User: The target is a thioredoxin family protein from a Bacteroidales bacterium: MEVANSPSVNADSSAPTITVTDGKPVVVDFSASWCPPCQQLKPIFASLTKEFEGRVTMVTVDVDENSDMAAKFDVHSIPTLIFFDANGSQQDRLEGFVPEDVLRSRIENLLNSPN

The starting nanobody, numbered sequentially along its chain, is: QVQLQESGGGLVQAGGSLRLSCAASAAIFRTNVMGWYRQAPGKERAAAAAADYDGITVAADSVKGRFTISRDNAKNTVYLQMNSLKPEDTAVYYCAARSLRDPTRRYWGQGTQVTVSS

Co-folded model of the target and the binder:
Amino acid sequence: MEVANSPSVNADSSAPTITVTDGKPVVVDFSASWCPPCQQLKPIFASLTKEFEGRVTMVTVDVDENSDMAAKFDVHSIPTLIFFDANGSQQDRLEGFVPEDVLRSRIENLLNSPN
Amino acid sequence: QVQLQESGGGLVQAGGSLRLSCAASAAIFRTNVMGWYRQAPGKERAAAAAADYDGITVAADSVKGRFTISRDNAKNTVYLQMNSLKPEDTAVYYCAARSLRDPTRRYWGQGTQVTVSS
């Protein structure tokens, strides 16, 4: 649930969403092969994909092959991780390389958020 | 307005070595992943190797263990050391720069020919 105490006028500016068909949250890794920190993140992302199998859908999207998707989600740097809840709404976003413990913690936050 | 300047191509025998250099302006060098693409005759341009400012590297499987990329941050220059060269390494090698903070922004050199004879 979003807290509505902000004094700024940012209502109705919806972040883009995804379609979630299996009721699981989704983490998208926007990546590229010509991106050394993206490649450094790759084994971390793979390890956590196994750890959270069945609870979170984890996908890598190559921005050079999927420029429309990168543009839709306003991906202006790589690597970028976007965390979507079971309804397809963005809940968290990380830019740049992150260590495994940071990424695990953010996945756990996503799973523990009430829908 | 040459922003990336390659040198070091040429003719070399199979099994030999060659070193490519690419000089860039400080602005491009300090904010971009630097490296090489290559284009063999009749093929599409393909990524070969790259390094970011912190020295983290990536290389295509076809060149791993034979090509080593390095950066000299004081000279704003990246080097590609190519060892154990094979005829299939024959290509035009393009220096390239890519911003990770604006990944659609790319810079290209003019290309340098590497020819590996058997």

Which site are we looking at?

Expert: It spans the target's loop residues S33, W34, C35, V63, D64 and V75 to I78, and its helical residues P36, P37, Q39 and A70. All structures and effects here come from computational prediction, not measurement. Each trial is compared with the template, the best design so far. The starting nanobody has no reliable pose, so its contacts are unknown.

User: The first trial is L100→M in the binder's CDR3. Which is predicted to bind more tightly, variant or template?

Expert: The template. Methionine is a more flexible hydrophobic residue than leucine, but the swap yields no dependable pose.

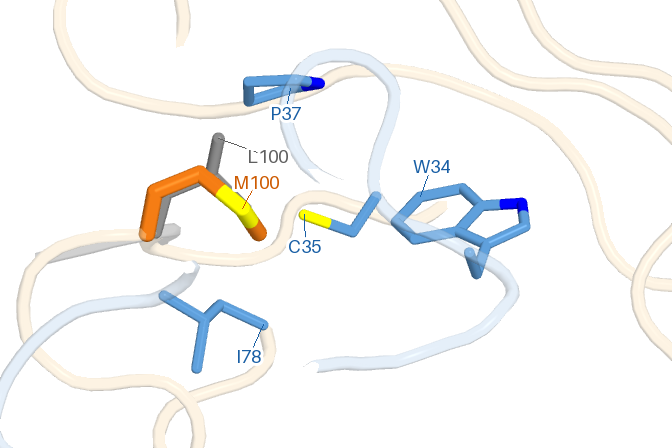
L100→M near target W34, C35, P37 and I78, with the old side chain gray, the new one orange and target residues blue. Only one of the repeated predictions is pictured each time, with dashes for its possible hydrogen bonds; the discussion ignores those that don't recur across predictions.

User: How would you classify the predicted effect of A50→G in CDR2 with L100→F?

Expert: Detrimental. One removes a methyl group and the other adds an aromatic ring, but with placement still uncertain, neither can be singled out.

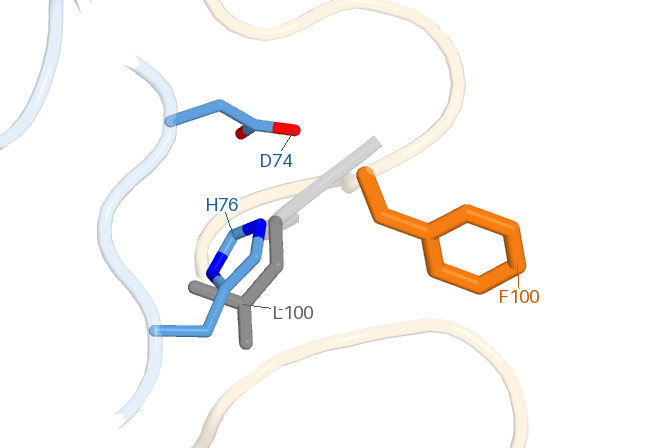
L100→F near target D74 and H76, with the old binder overlaid on the new pose.

User: Give me a call on R101→Q in CDR3: keep, cut or indifferent?

Expert: Indifferent; predicted binding is about flat. Removing this positive charge leaves the pose unresolved, and the template stays.

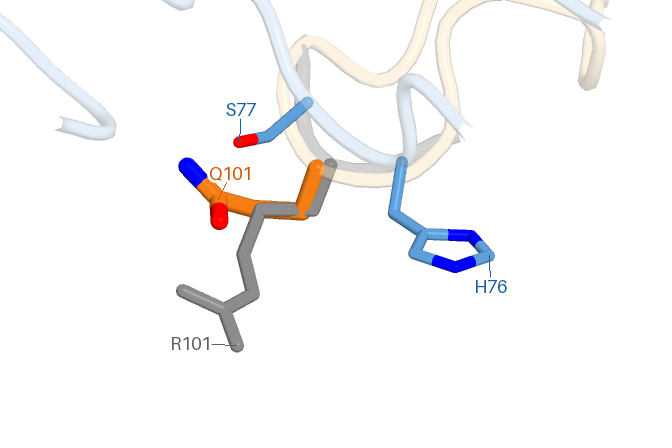
R101→Q near target H76 and S77.

User: Does G35→S in CDR1, with D52→M and V58→T in CDR2, sacrifice predicted binding strength?

Expert: Yes. The set adds two hydroxyl groups and replaces an acid with a hydrophobic chain, but no credible pose emerges to explain the loss.

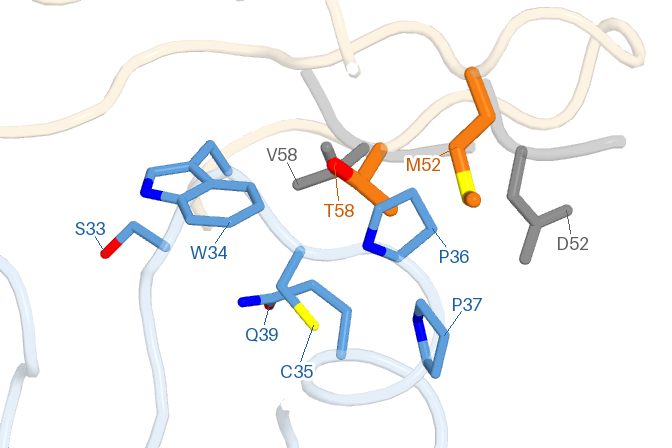
V58→T and D52→M near target W34, P36 and Q39.

User: Compare the CDR2 pair D52→L and I56→V with the template. Which should bind more tightly?

Expert: The template is predicted to. Both trials that make binder position 52 hydrophobic fare worse, though each includes other mutations and neither gives a trustworthy pose.

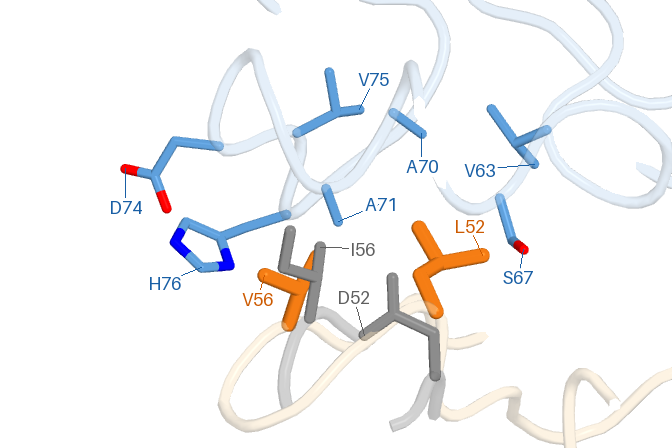
I56→V and D52→L near target V63, A70 and H76, with the old binder overlaid on the new pose.

User: Is I56→S, with P103→Y and R105→P in CDR3, enhancing, neutral or detrimental?

Expert: Detrimental, by prediction. Moving a proline changes which shapes CDR3 can adopt, but the binder remains unplaced and the cause is unclear.

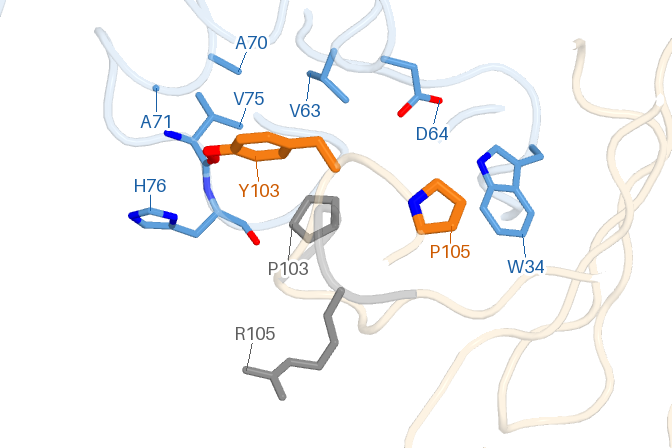
P103→Y and R105→P near target W34, V63, D64 and H76.

User: What is the call on V33→I and G35→W in CDR1, with A50→Y?

Expert: Cut; modelled binding worsens. All three add bulk, so crowding is conceivable, but there is no firm pose to check that against.

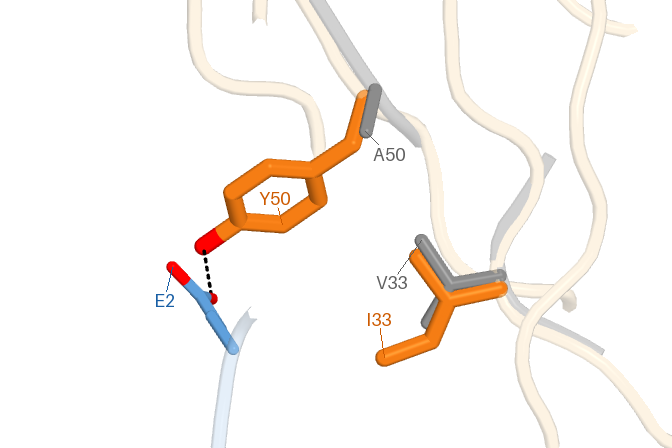
V33→I and A50→Y with target E2, the old binder overlaid on the new pose.

User: Does R98→S in CDR3 cost any binding strength?

Expert: No, predicted strength is roughly preserved. Trading the long cation for a small polar residue does not settle the pose, and the template is unchanged.

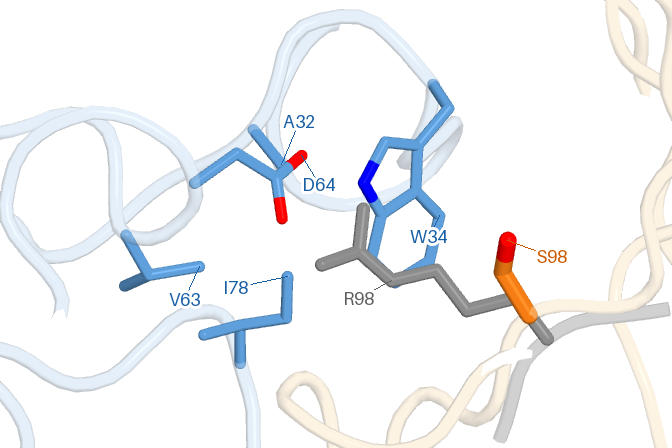
R98→S near target W34, V63 and D64.

User: Take S99→D, L100→M and P103→I together in CDR3. Does the prediction favor variant or template?

Expert: The variant, by a wide margin, and it becomes the template with a defined pose. Binder M100 rests against target C35 and I78 and forms a backbone-to-backbone hydrogen bond with I78. Binder I103 lies against target V63, H76, S77 and I78, pairing its backbone with H76. Binder D99 makes no consistent contact.

Thioredoxin folds often grip a partner's backbone beside their active site, and CDR3 plausibly imitates this. Isoleucine also supplies a backbone NH that proline lacks. Still, no single mutation earns the credit: L100→M alone is unfavorable, so any benefit from it depends on its companions.

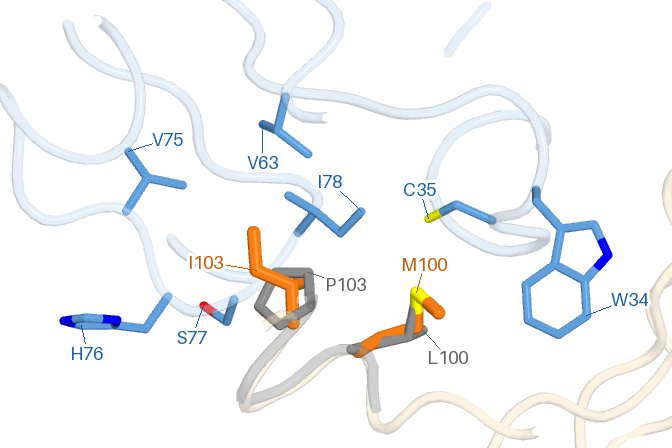
L100→M and P103→I near target C35, V63, H76 and I78.

User: Binder R98 now touches target W34 and forms a salt bridge with D64. How do you classify R98→N?

Expert: Enhancing in the prediction, and it is carried forward. N98 keeps the W34 contact and gives up the salt bridge. Binder D102 gains a hydrogen bond to target H76, and binder I103 reaches target W34, while binder W36, Y37 and A47 lose their contacts with that tryptophan. The shorter side chain may let CDR3 seat better, with binder R106 pairing with target D64. R98→S, also a shortening, is neutral, but in a background with no defined pose.

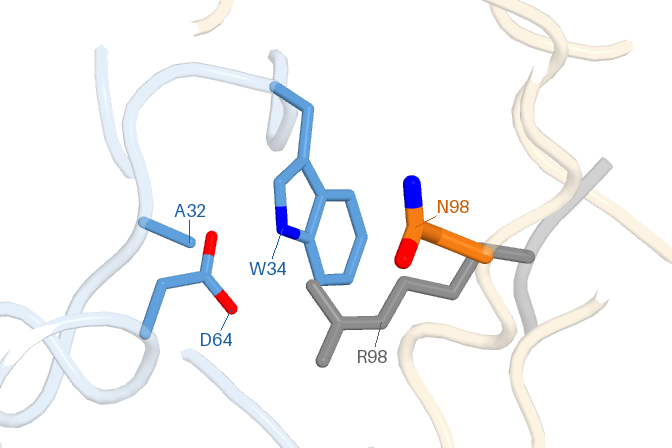
R98→N near target A32, W34 and D64.

User: Binder D99 only grazes target W34, I103 contacts W34, V63, H76 and I78, and R106 bridges to D64. Keep or cut D99→W, I103→S and R106→H?

Expert: Cut; predicted binding falls sharply and the pose becomes unreliable. Serine offers little hydrophobic surface, histidine is shorter than arginine and mostly uncharged, and tryptophan needs much more room than aspartate. Any of these could contribute.

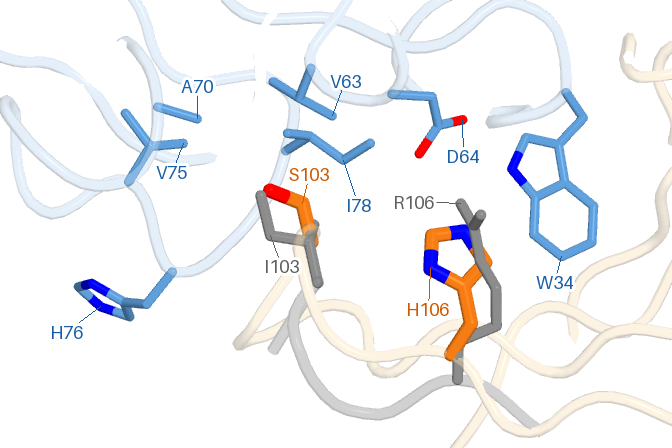
I103→S and R106→H near target V63, D64, H76 and I78.

User: Binder V33 sits against target W34 and P36, and I103 has the contacts just described. Does V33→I with I103→Y sacrifice strength?

Expert: Yes, in the model. I33 touches W34 but not P36. Y103 retains W34, V63 and the backbone bond to H76, and reaches A70 and V75, but loses I78. Binder D102 also comes to lie against target H76. The ring may fit this patch less well than a compact branched chain, though the loss could equally come from position 33.

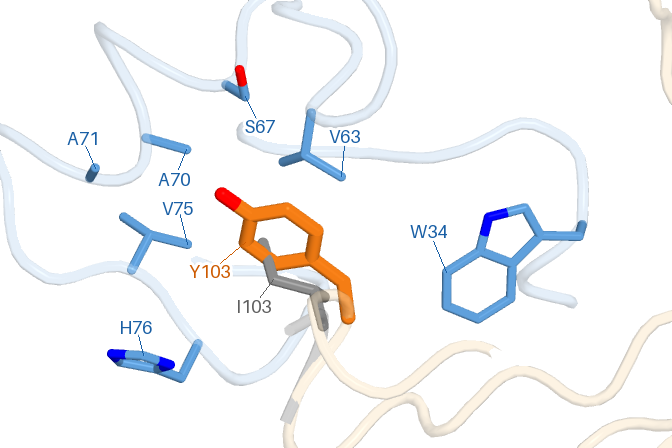
I103→Y near target W34, V63, A70, V75 and H76.

User: Binder N32 in CDR1 has no persistent target contact, and I56 touches target P36. Is N32→F with I56→N expected to bind more tightly than the template?

Expert: Yes, the variant is predicted to be tighter, and both mutations enter the template. F32 makes no lasting contact either, and N56 still touches P36, so the contacts do not explain the gain.

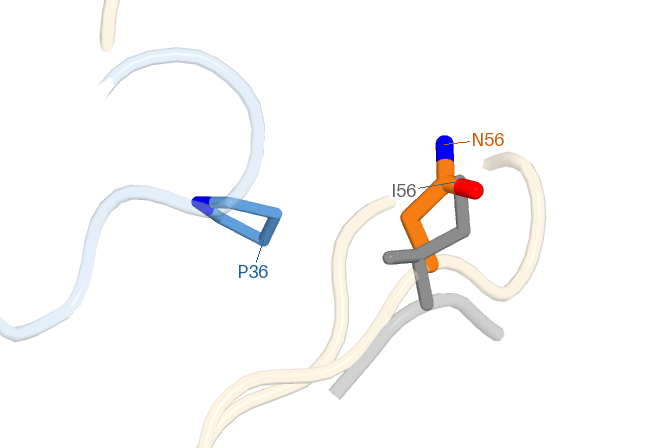
I56→N near target P36.

User: Binder V33 contacts target W34 and P36, and R106 pairs with D64. Classify V33→Y with R106→K.

Expert: Strongly detrimental to predicted affinity. Y33 keeps both contacts and adds target P37, and K106 retains the salt bridge. Binder Y37 gains a hydrogen bond to target D64, and binder I103 reaches target V75. Extra contacts need not mean a better fit: tyrosine may crowd the target's prolines, or lysine may hold D64 less well than arginine's forked head. The trial cannot separate these.

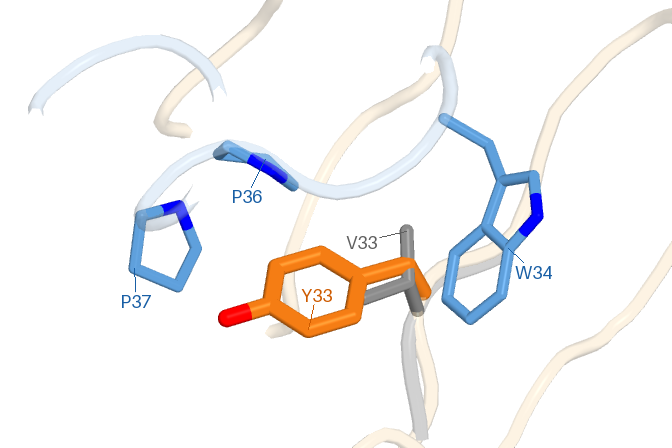
V33→Y near target W34, P36 and P37.

User: Binder T31 in CDR1 makes no regular contact with the target. Your call on T31→S?

Expert: Indifferent; computed binding hardly moves, and the template stays. S31 has no steady contact either, so the lost methyl group probably matters little.

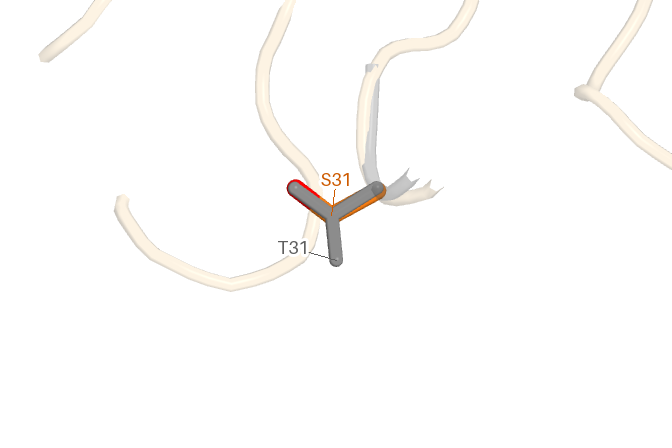
T31→S, with no target residue close enough to be drawn.

User: Binder I103 lies against target V63, H76 and I78, with its backbone bonded to H76. Does I103→K sacrifice strength?

Expert: Yes, the predicted loss is large, and here one mutation is responsible. K103 keeps the backbone bond and the V63 contact and reaches A70, but no longer packs against H76 or I78. Binder N56 also loses target P36. A charged, flexible chain probably suits this largely nonpolar patch poorly, and backbone pairing does not make up for it.

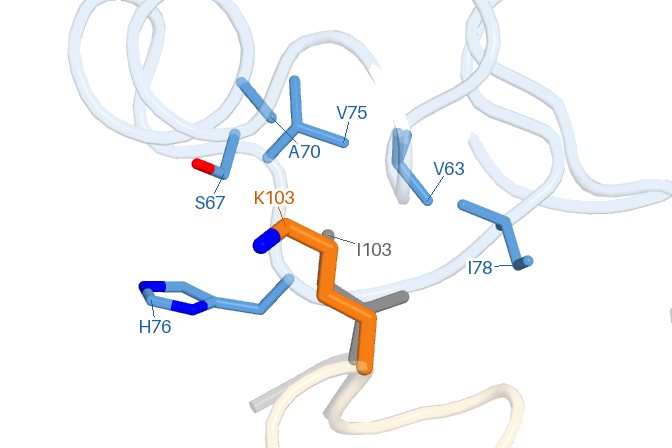
I103→K near target V63, A70, H76 and I78.

User: Which design comes out best overall?

Expert: The one carrying N32→F, I56→N, R98→N, S99→D, L100→M and P103→I. It has a confident modelled interface and is predicted to bind far better than the start: QVQLQESGGGLVQAGGSLRLSCAASAAIFRTFVMGWYRQAPGKERAAAAAADYDGNTVAADSVKGRFTISRDNAKNTVYLQMNSLKPEDTAVYYCAANDMRDITRRYWGQGTQVTVSS

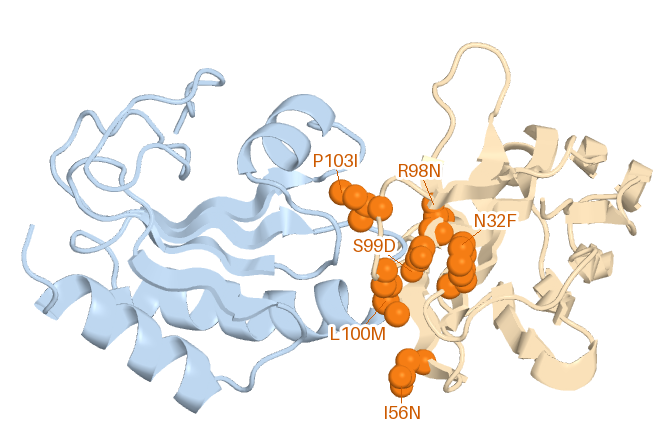
The final complex, with the target pale blue, the binder pale orange and side chains that differ from the start as orange spheres.

User: So what does this target want from a binder?

Expert: The predictions favor a CDR3 that pairs backbone to backbone with the target's loop: binder M100 with target I78, and binder D102 and I103 with target H76. Position 103 has the clearest preference, for a branched hydrophobic side chain against target V63, H76 and I78. Methionine at binder 100 covers target W34, C35 and P37, though it is favored only together with D99 and I103.

Around that core, asparagine is preferred to arginine at binder 98, beside target W34, and binder R106 supplies the positive charge for target D64. Compact binder residues V33, A50, D52, N56 and V58 cover the target's W34 and P36 between them.

The predictions argue most directly against lysine at binder 103. Serine or tyrosine there, larger residues at 33, hydrophobic residues at 52 and replacements for R106 also look unfavorable, but appear only alongside other mutations, so those warnings are less certain.